# Reading the interface between a minibinder and a fibroblast growth factor

The target was a fibroblast growth factor from the fish group Osteoglossocephalai, possibly a single domain of it: MSEGDISVLPFPSASLDLSKEEPQKLTRLYSQKGGYHLRISLDGTVNGGRQENDPYGEKNIKAVSAGVVVIKGEASGRYLAMSKKGHLYGSQALTDECYFVEKYEENNYNTYRSQKYGWYVALKKNGQPKAGPDTHQGQKAIFFLPRSAVSQKEELSIH

The starting design was a three-helix minibinder of 63 residues: QRLTEAELIAAIREARRRYRRAGRKDPLAFKRALFKILKRYFGPETSATSIREKAQDLYDALQ

This is the structural model for those sequences.
């Protein structure tokens, strides 16, 4: 009949990774508001940055239960956390303030919501974090686009 | 319940057919359909970030 019959269309299986092992990929979280990448600094400061090759923007995001992730800054070794007052910080230890509900939203961005306190991770237009109590659904500030951090230095040459 | 690989392939083909029949006018809706299908295949232990990346790769491959 025709090449339009969906039962005969080629399936590009070679381009789909069907492995159920969670690969450890570094991710940058691009804020829809202001265009900053979320940073977790060595001293525990959380804010936004636009610096090229910023190592503090690279994160490991790992699912720990249904819809819940832990977000670890690769360079700082700190976990993204939210305090009881809604302030974002980088925790040296994995505590109950480090769990976030990760949701894929209809606009193709993700949101991250404190499991303990219910507030969103957000950055203001100036790149500073927005306190949890000031966050709500519908703000641009709560939407983050995960971007692969695949840029790596060429392997070191042995001289 | 988790999809089998055969059910995954069938669901992707159906989503692609609907997207093409609609004139490819809503690529975001297609990406969301791919995300939902992949979520049912990979299950709750795979992050939405990882599923989103796989959905984008699949969308690019199906163009």
């Amino acid at each position: 009949m025709s090449e339009g019959d969906i039962s005969v269309l080629p399936f590009p299986s070679a381009s789909l990774d069907l492995s159920k092992e969670e690969p450890q990929k570094l991710t940058r979280l691009y804020s829809q508001k202001g265009g900053y990448h979320l940073r977790i600094s060595l001293d525990g400061t959380v804010n936004g940055g636009r610096q090229e090759n910023d190592p503090y923007g690279e994160k490991n995001i790992k699912a720990v239960s249904a819809g819940v992730v832990v977000i670890k800054g690769e360079a700082s070794g700190r976990y993204l956390a939210m305090s009881k007052k809604g302030h974002l910080y980088g925790s040296q230890a994995l505590t109950d303030e480090c769990y976030f509900v990760e949701k894929y939203e209809e606009n193709n961005y993700n949101t991250y919501r404190s499991q303990k306190y219910g507030w969103y991770v957000a950055l203001k237009k100036n790149g500073q974090p927005k306190a949890g109590p000031d966050t709500h659904q519908g703000q641009k500030a709560i939407f983050f686009l995960p971007r692969s951090a695949v840029s790596q230095k060429e392997e070191l040459s042995i001289h | 319940q988790r999809l089998t690989e055969a059910e995954l392939i069938a669901a992707i083909r159906e989503a692609r057919r609907r997207y093409r029949r609609a004139g490819r006018k809503d690529p975001l809706a297609f990406k969301r359909a791919l995300f939902k299908i992949l979520k049912r295949y990979f299950g709750p232990e795979t992050s939405a970030t990882s599923i989103r990346e796989k959905a984008q790769d699949l969308y690019d491959a199906l163009q």

The site had two main parts. Near the target's N-terminus, a loop offered Phe11, Pro12 and Leu18 to the binder's hydrophobic side chains. On the target's strands, Glu102, Tyr104, Asn108, Asn110, Tyr112 and Pro146 formed a partly polar surface facing binder helices 2 and 3.

All structures here were predicted, and every binding outcome was computed from them rather than measured.

## 1. Thr49Phe

Binder Thr49, early in helix 3, hydrogen-bonded to target Glu102, Asn110 and Tyr112 and rested against Pro146. With Thr49Phe in place, the binder was predicted to fall far short of the starting design. No reliable binding pose emerged. A phenyl ring cannot replace threonine's hydrogen bonds and was probably too bulky here.

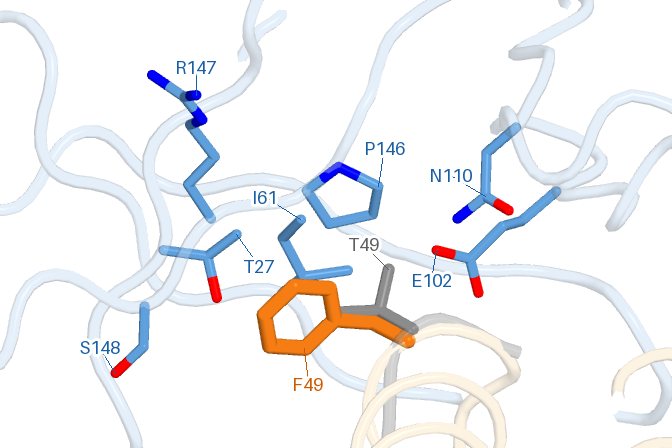
Thr49Phe overlaid on the earlier pose near target Glu102, Asn110 and Pro146, with the old side chain gray, the new one orange and target residues blue. Here and below, any dashes link polar atoms that lie close in one sampled model; the discussion ignores those that don't recur across predictions.

## 2. Glu53Gln

Binder Glu53, in helix 3, formed a salt bridge with target Lys25. Our model estimated that Glu53Gln left binding about the same, and it was not kept. Glutamine only grazed target Ser148, so the lost salt bridge apparently contributed little.

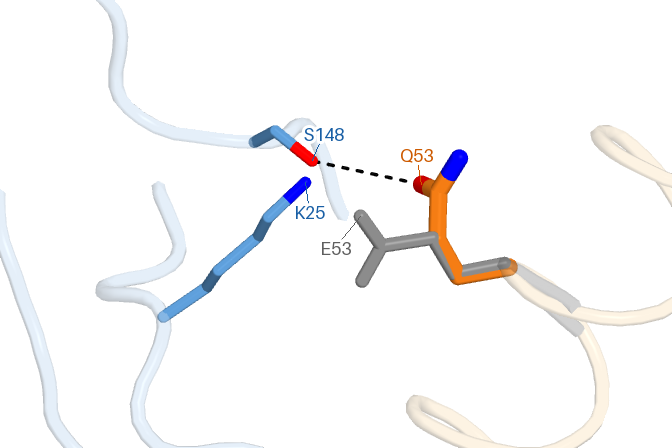
Glu53Gln beside target Lys25 and Ser148.

## 3. Phe35Val

Binder Phe35, in helix 2, lay against target Tyr104. Carrying Phe35Val, the binder was expected to be much weaker than the best design so far. It could not be placed with confidence. Valine was probably too short to replace the contact between the rings.

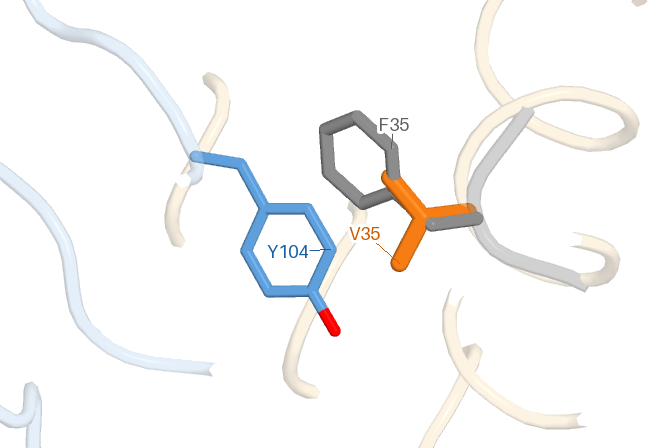
Phe35Val superimposed on the earlier pose beside target Tyr104.

## 4. Lys31Ile/Arg32Ile/Ser47Asn

In binder helix 2, Lys31 brushed target Tyr104 and Arg32 leaned on target Glu106. Binder loop residue Ser47 lightly touched target Ala63, Val69 and Glu102. Computationally, the triple mutant bound very unfavorably compared with the best design so far. With no dependable pose and three simultaneous mutations, the loss could not be assigned to any one.

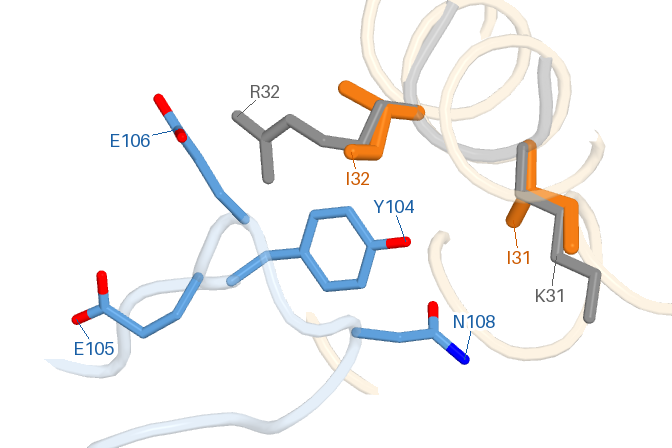
Lys31Ile and Arg32Ile overlaid on the earlier pose near target Tyr104, Glu106 and Asn108.

## 5. Lys31Met/Phe35Trp/Gln56Thr

Binder Phe35 packed against target Tyr104, which binder Lys31 just reached, while Gln56 in binder helix 3 skimmed target Asn108. Grafting these mutations onto the best design so far greatly loosened its predicted grip. The binding arrangement became uncertain. Tryptophan may have been too large, but it was not tested alone.

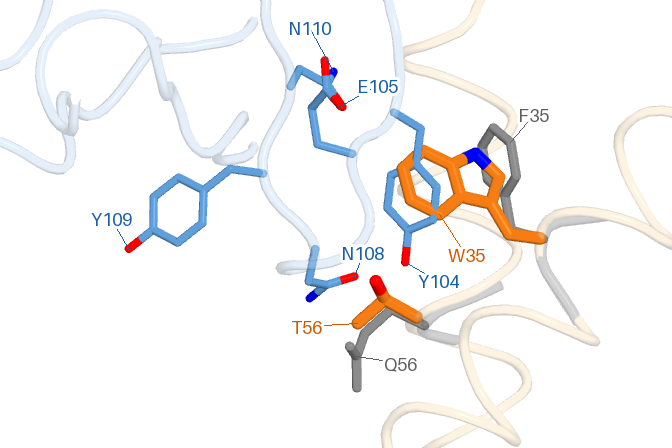
Phe35Trp and Gln56Thr superimposed on the earlier pose near target Tyr104, Asn108 and Asn110.

## 6. Ala48Arg

Binder Ala48, at the start of helix 3, sat against target Glu102 and hydrogen-bonded to it through the backbone. Under Ala48Arg, interaction with the target was predicted to be strongly disfavored. No convincing complex was found. Although arginine could in principle pair with glutamate, its bulk probably prevented the backbone's close approach.

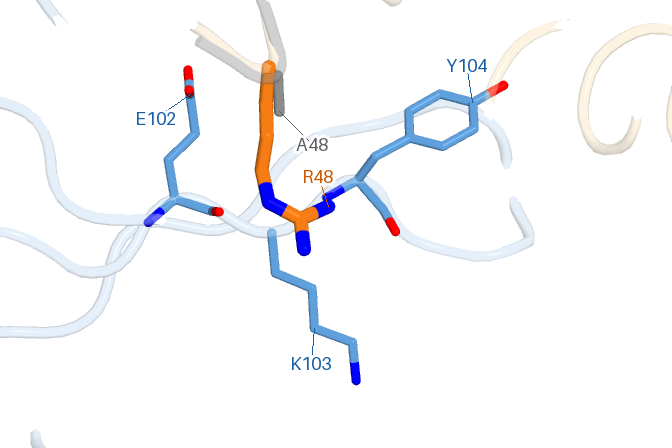
Ala48Arg overlaid on the earlier pose near target Glu102, Lys103 and Tyr104.

## 7. Leu8Phe

Binder Leu8, in helix 1, contacted target Leu18. With Leu8Phe in place, the modelled binder badly underperformed the best design so far, still the starting sequence. Its placement was unreliable. Both side chains are hydrophobic, so size or shape was the likelier problem.

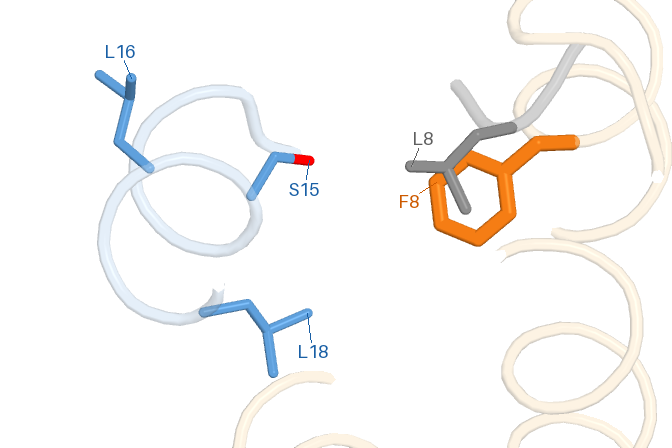
Leu8Phe beside target Ser15, Leu16 and Leu18.

## 8. Glu53Phe

This step again replaced binder Glu53, the salt-bridge partner of target Lys25. Our model estimated that Glu53Phe greatly boosted binding, and this became the best design so far.

The ring packed against target Lys25, Thr27, Pro146, Arg147 and Ser148. Elsewhere, the backbone of binder Ser47 gained a hydrogen bond to target Glu22, and binder Arg52 gained one to target Asn110. Since removing the charge with glutamine had changed little, the broader packing probably explained the gain. Even lysine and arginine have hydrocarbon stretches on which a ring can rest.

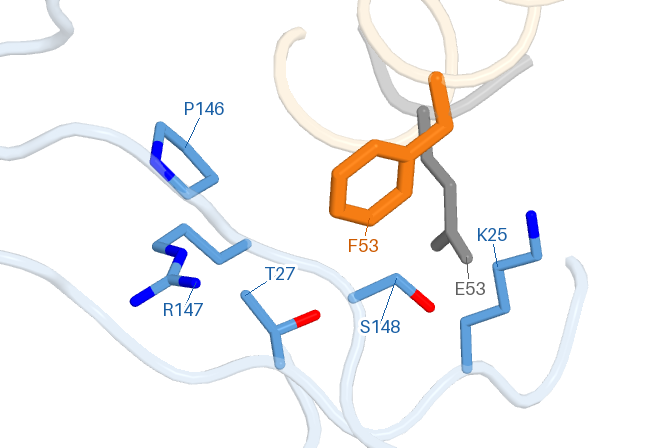
Glu53Phe among target Lys25, Thr27, Pro146, Arg147 and Ser148.

## 9. Arg2Trp/Arg32Asn/Ser47His

Binder Arg2, in the opening loop, sat near the similarly charged target Lys20. Binder Arg32 now hydrogen-bonded to the backbone of target Glu106, and binder Ser47 to target Glu22. Carrying all three mutations, the binder was predicted to be far weaker than the best design so far. No trustworthy pose remained. Lost hydrogen bonds may have outweighed any relief of repulsion, though the effects could not be separated.

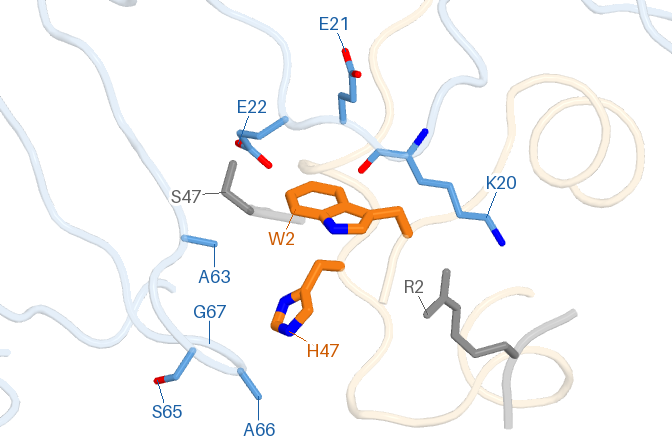
Arg2Trp and Ser47His overlaid on the earlier pose near target Lys20, Glu22 and Ala63.

## 10. Phe42Leu

Binder Phe42, in helix 2, rested on target Leu18 and Lys20. Computationally, the Phe42Leu binder bound comparably to the best design so far, and it was set aside. Leucine kept only the contact with target Lys20, while binder Arg32 gained one with target Tyr104. The ring seemed dispensable here.

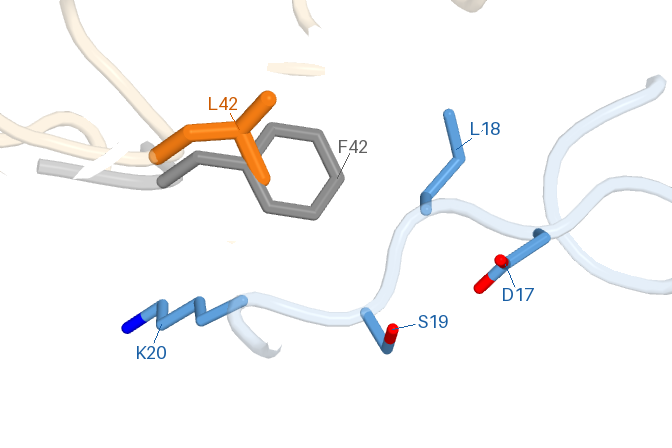
Phe42Leu beside target Leu18 and Lys20.

## 11. Thr46Leu/Thr49Tyr/Phe53Ser

Binder loop residue Thr46 grazed target Lys20, Glu22 and Ala63. Binder Thr49 hydrogen-bonded to target Glu102 and Tyr112, and binder Phe53 covered the patch around target Pro146. Grafting this trio onto the best design so far sharply loosened its computed grip. The model found no reliable placement. Crowding at binder position 49 and lost packing at 53 were both plausible causes, but neither was isolated.

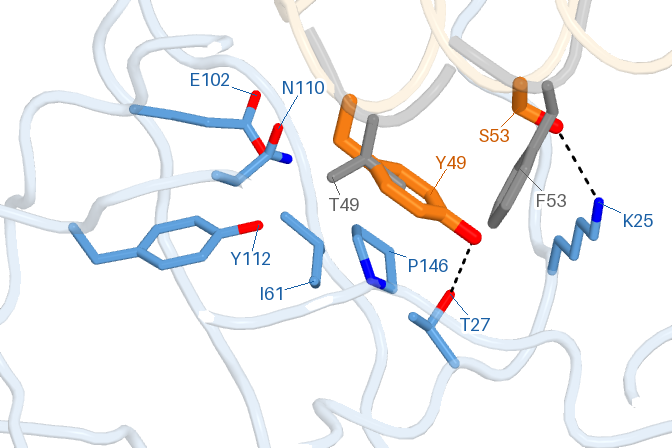
Thr49Tyr and Phe53Ser near target Lys25, Glu102, Tyr112 and Pro146.

## 12. Ala48Lys

Binder Ala48 still held target Glu102 through packing and a backbone hydrogen bond. Under Ala48Lys, the modelled interaction was heavily disfavored relative to the best design so far. As with arginine, the pose was uncertain, suggesting that small size mattered more here than complementary charge.

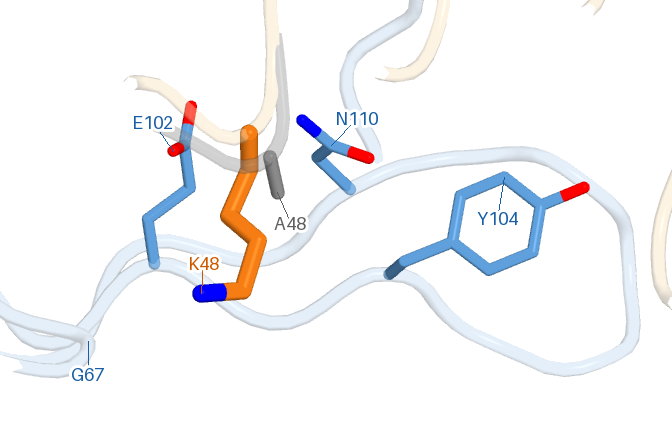
Ala48Lys superimposed on the earlier pose near target Gly67, Glu102 and Tyr104.

## 13. Ser47Lys

Binder Ser47 hydrogen-bonded to target Glu22 through both backbone and side chain. With Ser47Lys in place, the binder was predicted to trail the best design so far by a wide margin. No dependable complex emerged. Lysine probably could not fit where serine did or reproduce its short-range hydrogen bond.

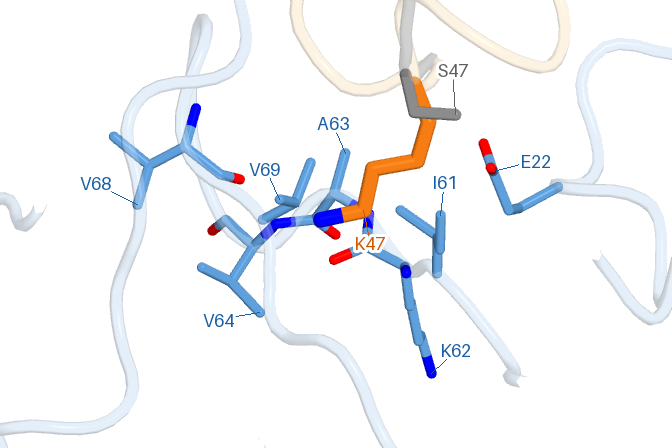
Ser47Lys overlaid on the earlier pose near target Glu22, Ala63 and Val69.

## 14. Phe35Tyr

Binder Phe35 still lay against target Tyr104. Our model estimated that Phe35Tyr boosted binding, and it joined Glu53Phe in the best design so far.

Tyrosine preserved the ring contact. Nearby, binder Arg32 gained packing against target Tyr104, a hydrogen bond to the backbone of Glu105 and a salt bridge with Glu106. The added hydroxyl showed no bond of its own to the target, so the benefit may have been indirect.

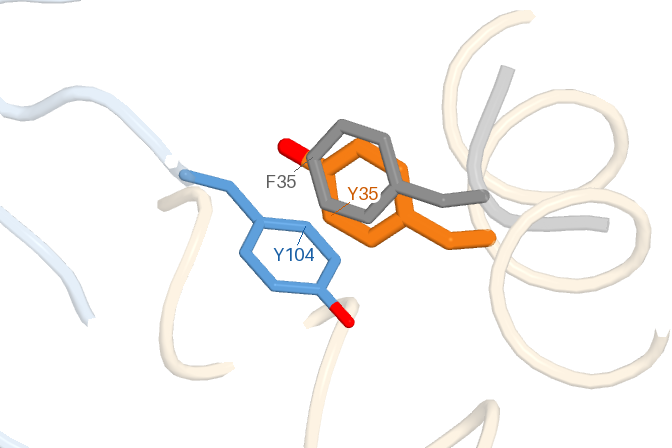
Phe35Tyr beside target Tyr104.

## 15. Pro44Gln

Binder Pro44, in the loop between helices 2 and 3, touched target Ala66. Carrying Pro44Gln, the binder was expected to bind much like the best design so far, and the mutation was dropped. Glutamine made the same contact, suggesting that proline's rigidity was not required.

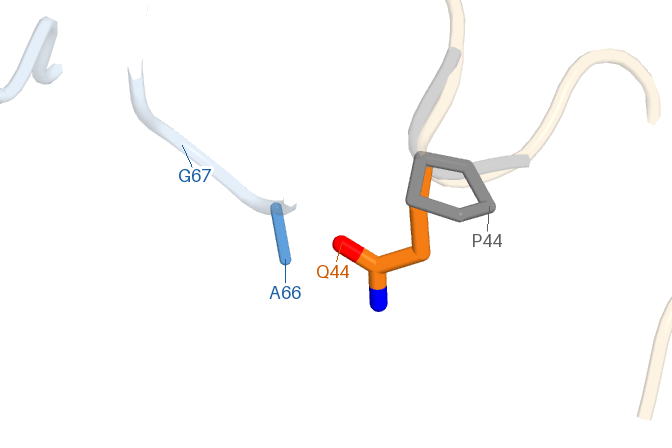
Pro44Gln beside target Ala66 and Gly67.

## 16. Phe42Leu/Arg52Gln/Leu58Val

Binder Phe42 contacted target Leu18 and Lys20. In binder helix 3, Leu58 touched target Leu16, while Arg52 lay against target Tyr104 and Pro146 and hydrogen-bonded to Asn108 and Asn110. Computationally, the triple mutant bound favorably compared with the best design so far, and all three mutations were kept.

Binder Leu42 retained target Lys20, and binder Val58 retained target Leu16. Binder Gln52 kept arginine's contacts except the bond to the side chain of target Asn108. Elsewhere, binder Leu8 and Ala61 gained packing against target Leu18 and Leu16, respectively, and binder Arg32 shifted its hydrogen bond from the backbone of target Glu105 to that of Glu106. Binder Pro44 lost target Ala66, and binder Thr49 lost its bond to target Asn110.

Three smaller side chains may have let the binder settle differently, but the contacts gave no clear explanation. Only Phe42Leu had been tested alone, with little effect in an earlier design.

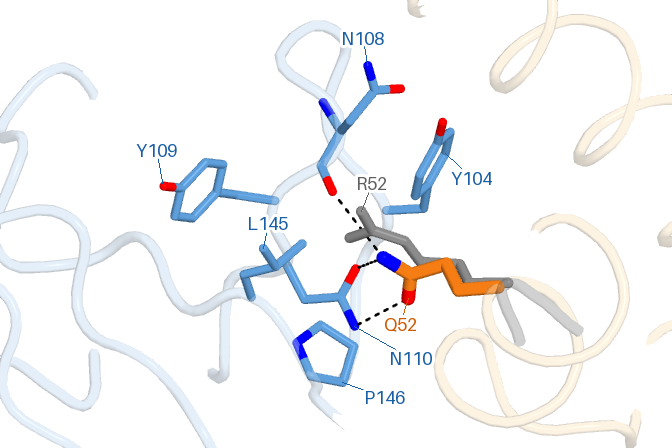
Arg52Gln near target Tyr104, Asn108, Asn110 and Pro146.

## What this target wants from a binder

The best design overall carried Phe35Tyr/Phe42Leu/Arg52Gln/Glu53Phe/Leu58Val, had a confidently modelled interface and was predicted to bind far better than the start: QRLTEAELIAAIREARRRYRRAGRKDPLAFKRALYKILKRYLGPETSATSIQFKAQDVYDALQ

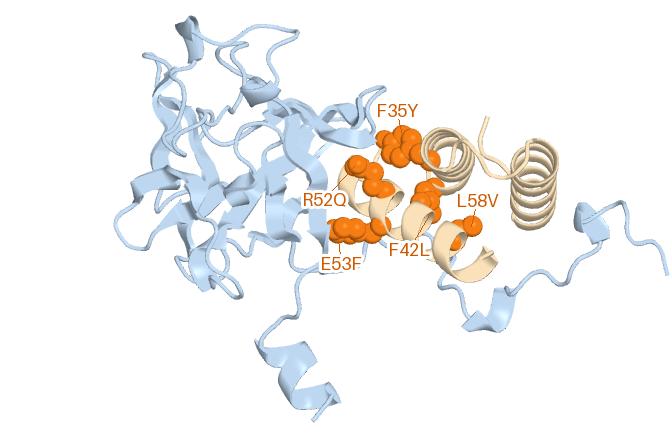
The whole final complex, with the target pale blue, the binder pale orange and side chains that differ from the start as orange spheres.

The predictions favored aromatic rings at two binder positions: phenylalanine at 53, on the patch around target Lys25 and Pro146, and tyrosine at 35, against target Tyr104. They also favored keeping small residues where binder helix 3 began, with Ser47 bonding to target Glu22, and Ala48 and Thr49 to target Glu102. Hydrophobic binder residues 8, 9, 12, 58, 61 and 62 covered the target loop bearing Phe11, Leu16 and Leu18, though most were never varied. Binder positions 42 and 44 tolerated substitution, and glutamine at 52 preserved most of arginine's contacts.

The predictions argued against long, positively charged side chains at binder positions 47 and 48, despite the nearby target glutamates, and against phenylalanine at 8 or 49 and valine at 35.